Mutating a minibinder against RimM

The binder covers a patch of the ribosome maturation factor RimM, from Bacillales, where short strands and loops present aromatic, aliphatic and acidic side chains. In the 72-residue starting design, an extended segment pairs with a target strand, and helices lie across the neighbouring surface. Every structure and binding outcome here is computed rather than measured.

Target sequence: MTTPESFVVGNIVKPQGLHGEVRVKIRTDFPEMRFSPGSSLTLVHSRAELPSSVTVAHSRRHRGVYIVKFREFDSIDEVEKLRGAEIRIPKDALHELGEHEYYFHEIIGCDVFTTDGAHVGTVKEILQPGANDVWVVKRQGSQKDLYLPYIADVVKQVFPEQKRIVIEWMEGLE

Starting binder, our first lead: RRYSEGPNGRGRTTPRPGRSAPFFPRILRAKTNAERAAIAREALEALRDEETDEEYRLLREVLNVFIEQARP

The predicted pose of the binder on its target:
């Protein structure tokens, strides 16, 4: 699987106020990091030519969205053209994840084995219901998917380069 | 459903605990399906007002697995 050239972290919904702030729908698990002051981001819009990069001056969370001010824009008139734009990070801005963090593409498609070596199935999708992440496994020989909570008691090792995951089987999993 | 950070973005999965009093360890350590279902129902009640409508629908999908295990 190849890594995409850039990644969406948010969508600009509309201007906020008169002085160049915008309301941003959050598309990242780490909005505090991605929208922190000094962050360099890319704006992409189907209808407008925008600067190749913008820099966050300040931001704040507001009821499930972010309010962001970019250094490059100071007025409502300037940011009106940003309506509908995607906010992206370039792949060169990716950094090593913290311990036990993985990108979705590193986990989706992995084969799942128990600590005893039995093959369980393949991860087909990841759900984030707000509690713990849940890895959904398509099982061999079963019509029912297995829902694995991503917690240390269950997921023991991940080998993303080998597309292999080792889990501790627990009675409550099925 | 799920965050759509796949082809157009880069989502991350982490073992961080969810909101306060995470329930999955309790469910998985329970000794009976009846106990697992009770904990799952407790979680649905506790988190009803803590989640967006979309998050709660996903939570119910996941937790119903344990509730259905306890049906006769």

Q: Binder strand residue T13 hydrogen-bonds to the target's D133 and W135, and loop residue P15 touches target H100 and Y150. Is T13->V with P15->M worth pursuing?

A: Not for binding, which is predicted to stay about the same, so the lead stands. The binder shifts, and V13 touches only target E101, losing threonine's hydrogen bonds and its backbone pairing with Y102. M15 meets Y150 and makes a backbone hydrogen bond to D133. Losses and gains may cancel.

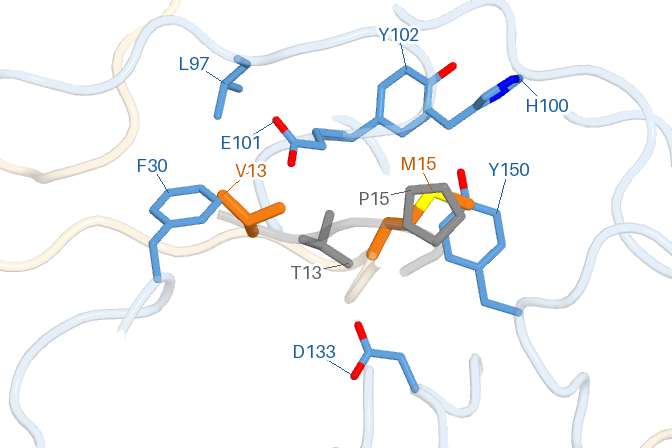
T13->V and P15->M near target E101, Y102, D133 and Y150, with old side chains overlaid in gray, new ones in orange and target residues in blue. Only one of the repeated predictions is pictured each time, with dashes for its possible hydrogen bonds; the text follows the consensus of the predictions, so the two can differ.

Q: Does P15->M alone, replacing the proline against target H100 and Y150, gain or lose affinity?

A: It gains predicted affinity and becomes the current lead. The pose shifts, and M15 reaches target Y150, I151 and A152, a greasy patch that probably suits a long, flexible side chain. This suggests that T13->V cancelled the benefit in the paired variant.

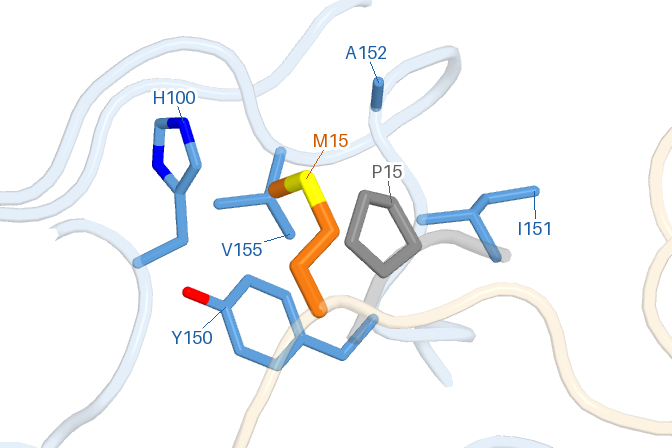
P15->M beside target H100, Y150, I151 and A152.

Q: P25, in the binder's first helix, rests on target I151. Would you keep P25->L or drop it?

A: Keep it; modelled binding improves, making this the current lead. L25 holds on to I151 and also reaches target D153. Leucine probably covers more surface, and it is generally kinder to a helix than proline.

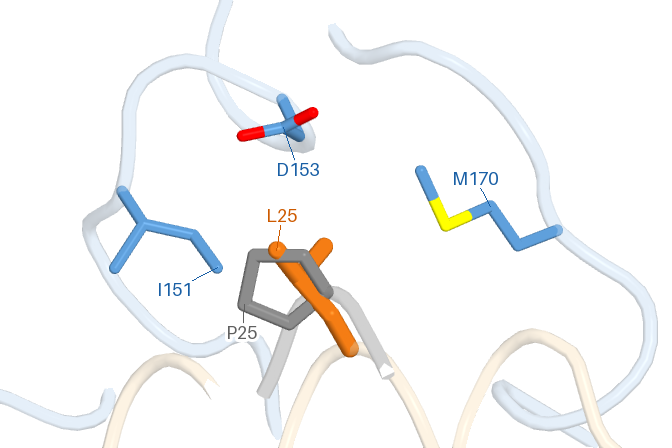
P25->L with target I151, D153 and M170.

Q: Binder strand residue R12 lies against target F30, E101 and Y103 and forms a salt bridge with E101. Is R12->M worth pursuing?

A: Predicted binding hardly changes, so R12 stays. M12 loses the salt bridge and F30, but still touches E101 and Y103 and keeps a backbone hydrogen bond to target Q128. A long nonpolar chain apparently does enough here without the charge.

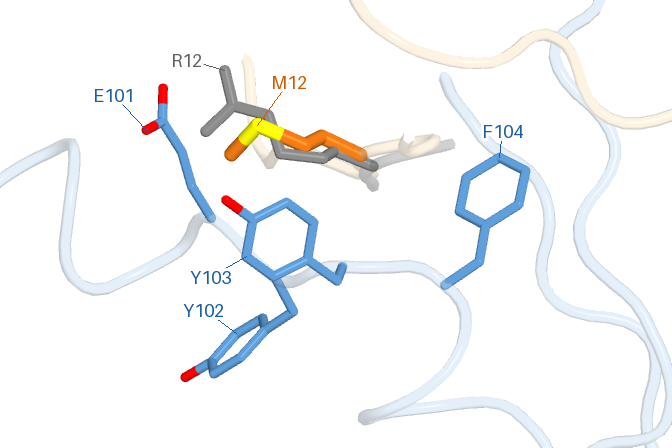
R12->M overlaid near target E101, Y102, Y103 and F104.

Q: E55, in the binder's third helix, touches target P129 and G130 and forms a salt bridge with target R61. Does E55->Q gain or lose affinity?

A: Neither, according to the prediction, and the lead is unchanged. Q55 gives up the salt bridge but still covers P129 and G130, so shape may matter more here than charge.

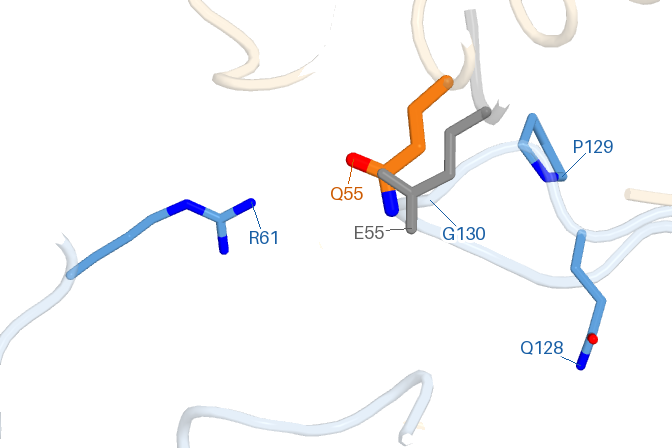
E55->Q near target R61, P129 and G130.

Q: Binder L25 sits against target I151 and D153. Would you keep L25->Y or drop it?

A: Drop it; predicted binding suffers badly. Y25 touches D153 but no longer I151. A bulky, rigid ring may fit poorly where leucine fits well, though the contacts alone hardly explain so large a fall.

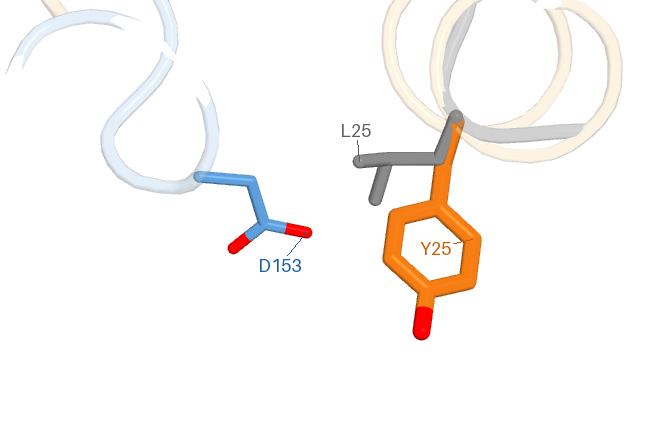
L25->Y overlaid beside target D153.

Q: Binder loop residue E5 only grazes target H105. Is E5->K worth pursuing?

A: Not for binding, which is computed to be much the same, so E5 stays. K5 just brushes target D29. This position is probably too peripheral for a charge reversal to matter.

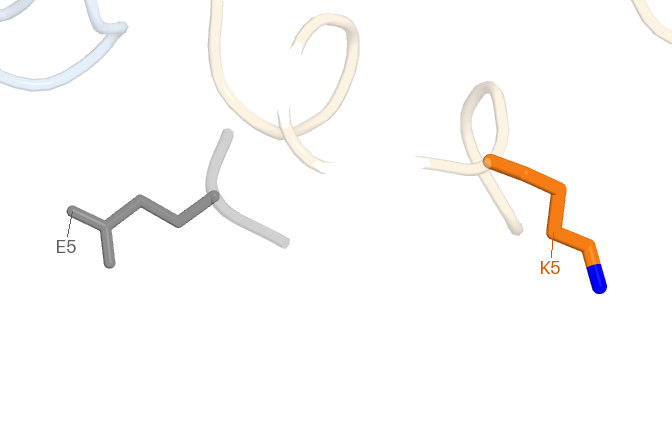
E5->K overlaid, with no target residue close enough to draw.

Q: L58, in the binder's third helix, leans on target P129. Does L58->I gain or lose affinity?

A: The prediction shows no real gain or loss, and L58 stays. I58 keeps P129 and adds target L127. Either hydrophobic isomer seems to serve, and an added contact need not bring an advantage.

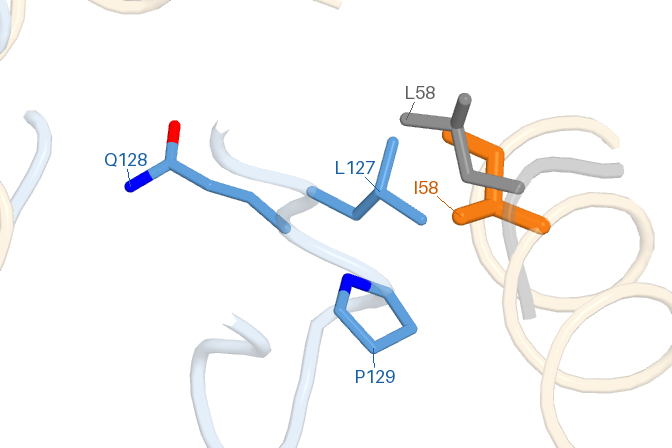
L58->I against target L127, Q128 and P129.

Q: F24, in the binder's first helix, lies on target V134 and P149. Would you keep F24->V or drop it?

A: Drop it; modelled binding weakens. V24 retains P149 but loses V134. The binder shifts, and the backbone hydrogen bonds from its R16 and A21 to target N132 disappear. The large ring probably fills space that valine cannot, helping to seat the helix.

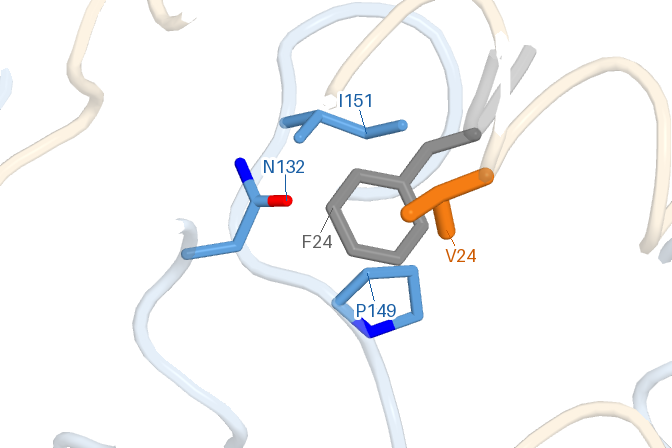
F24->V overlaid near target N132, P149 and I151.

Q: Back at binder R12, which touches target F30, E101 and Y103, is R12->Q worth pursuing?

A: No, it is predicted to bind worse. Q12 keeps Y103 and the backbone bond to target Q128, but loses F30 and all contact with E101. Methionine also lacks the salt bridge and is tolerated, so the likelier problem is that glutamine offers less nonpolar surface to lie along E101.

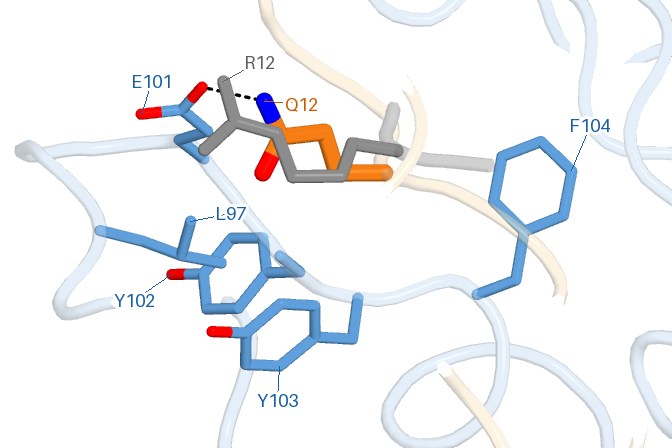
R12->Q overlaid near target L97, E101 and Y103.

Q: Binder loop residue P17 has no lasting target contact, while V62 in the third helix touches target V134 and Y147. Does P17->E with V62->I gain or lose affinity?

A: It gains predicted affinity, and both mutations enter the current lead. E17 only skims target N132. I62 keeps V134 and trades Y147 for L127 and P129, while binder R16 now meets target A131. Isoleucine may fill the hydrophobic patch better, or removing proline may let the loop settle. Neither mutation is tested alone, so neither can take the credit.

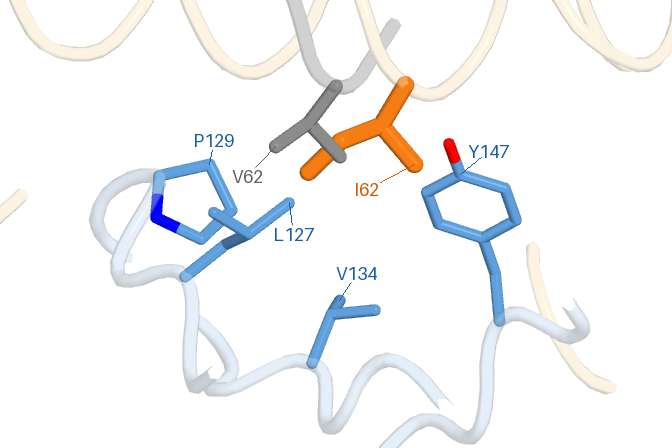
V62->I among target L127, P129, V134 and Y147.

Q: E68, in the binder's third helix, makes no consistent contact with the target. Would you keep E68->A or drop it?

A: Either way; predicted binding doesn't really shift, and the lead keeps E68. A68 is also out of contact, which probably explains the indifference despite some rearranged contacts elsewhere.

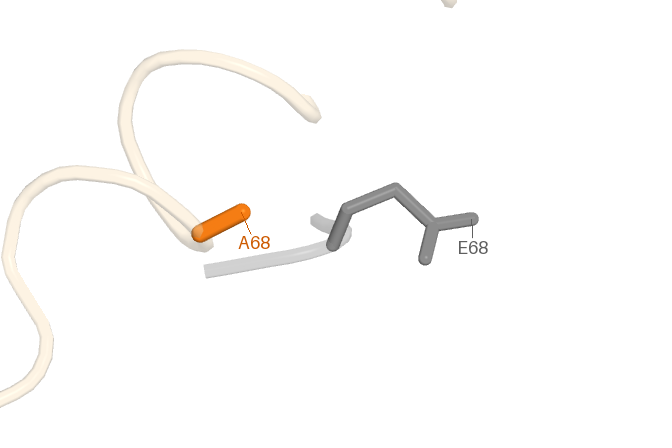
E68->A, with no target residue near enough to show.

Q: Binder loop residue E51 touches target G130 and hydrogen-bonds to the backbone of A131. Is E51->S worth pursuing?

A: Not for binding, which stays about level in the model, so E51 remains. S51 loses both contacts, but binder R16 picks up a hydrogen bond to the A131 backbone and may compensate.

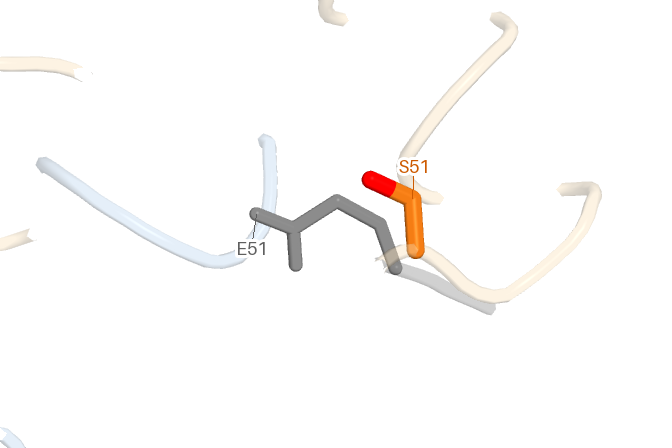
E51->S overlaid, with no target residue in drawing range.

Q: A30, in the loop after the binder's first helix, lightly brushes target E171. Does A30->R gain or lose affinity?

A: It loses predicted affinity and is set aside. R30 only grazes target E171 and G172, forming no salt bridge despite the nearby acid. These contacts don't explain the loss.

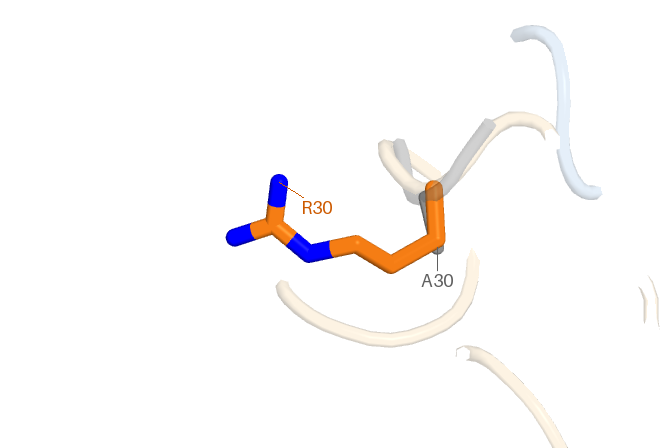
A30->R overlaid, with no target residue close enough to appear.

Q: R29, in the binder's first helix, forms a salt bridge with target D153 and touches M170, while binder E51 meets target G130 and A131. Would you keep R29->I with E51->N, or drop it?

A: Drop it; computed binding suffers. The pose shifts, I29 has only a glancing contact with M170, and N51 skims target P129, G130 and A131. Since serine is tolerated at 51, the loss of arginine's contacts is the likelier cause, but the two mutations are not separated.

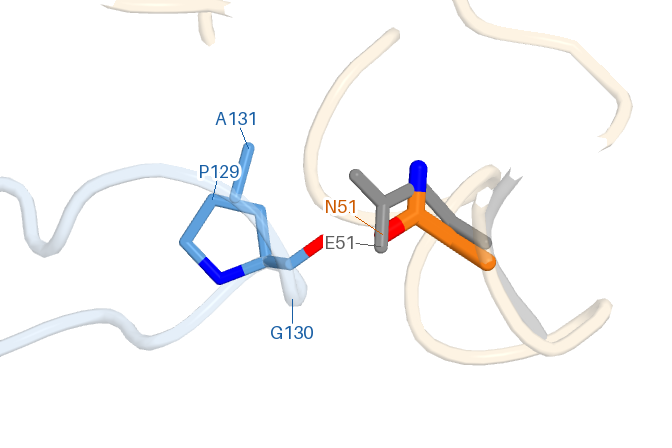
E51->N overlaid near target P129, G130 and A131.

The best design overall carries P15->M, P17->E, P25->L and V62->I. It is predicted to bind far better than the start, with a confidently modelled interface.

Final binder: RRYSEGPNGRGRTTMREGRSAPFFLRILRAKTNAERAAIAREALEALRDEETDEEYRLLREILNVFIEQARP

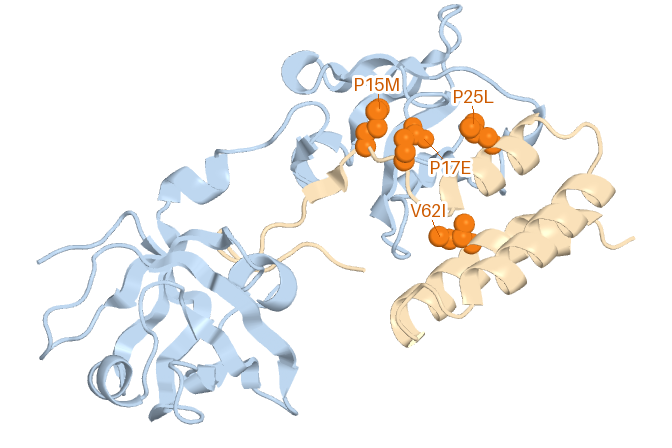
The final complex, with the target in pale blue, the binder in pale orange and side chains that differ from the start as orange spheres.

So what does RimM want from a binder? The predictions favor a strand that pairs with the target around Y102, with binder T13 hydrogen-bonding to target D133 and W135. At binder position 12 they favor a long side chain, arginine or methionine, lying along target E101 and Y103.

Around that strand, they favor well-sized hydrophobic residues: M15 against target Y150, I151 and A152, F24 over V134 and P149, and L25 on I151. Leucine or isoleucine at binder position 58 covers target P129. I62, beside target L127, P129 and V134, is favored together with E17. Binder R29 is probably worth preserving opposite target D153, whereas the charges at binder positions 5, 51, 55 and 68 each appear negotiable.

The changes to avoid, on these predictions, are tyrosine at binder position 25 above all, then valine at 24, glutamine at 12, arginine at 30, and isoleucine at 29 combined with asparagine at 51. Valine at 13 also looks costly alongside M15.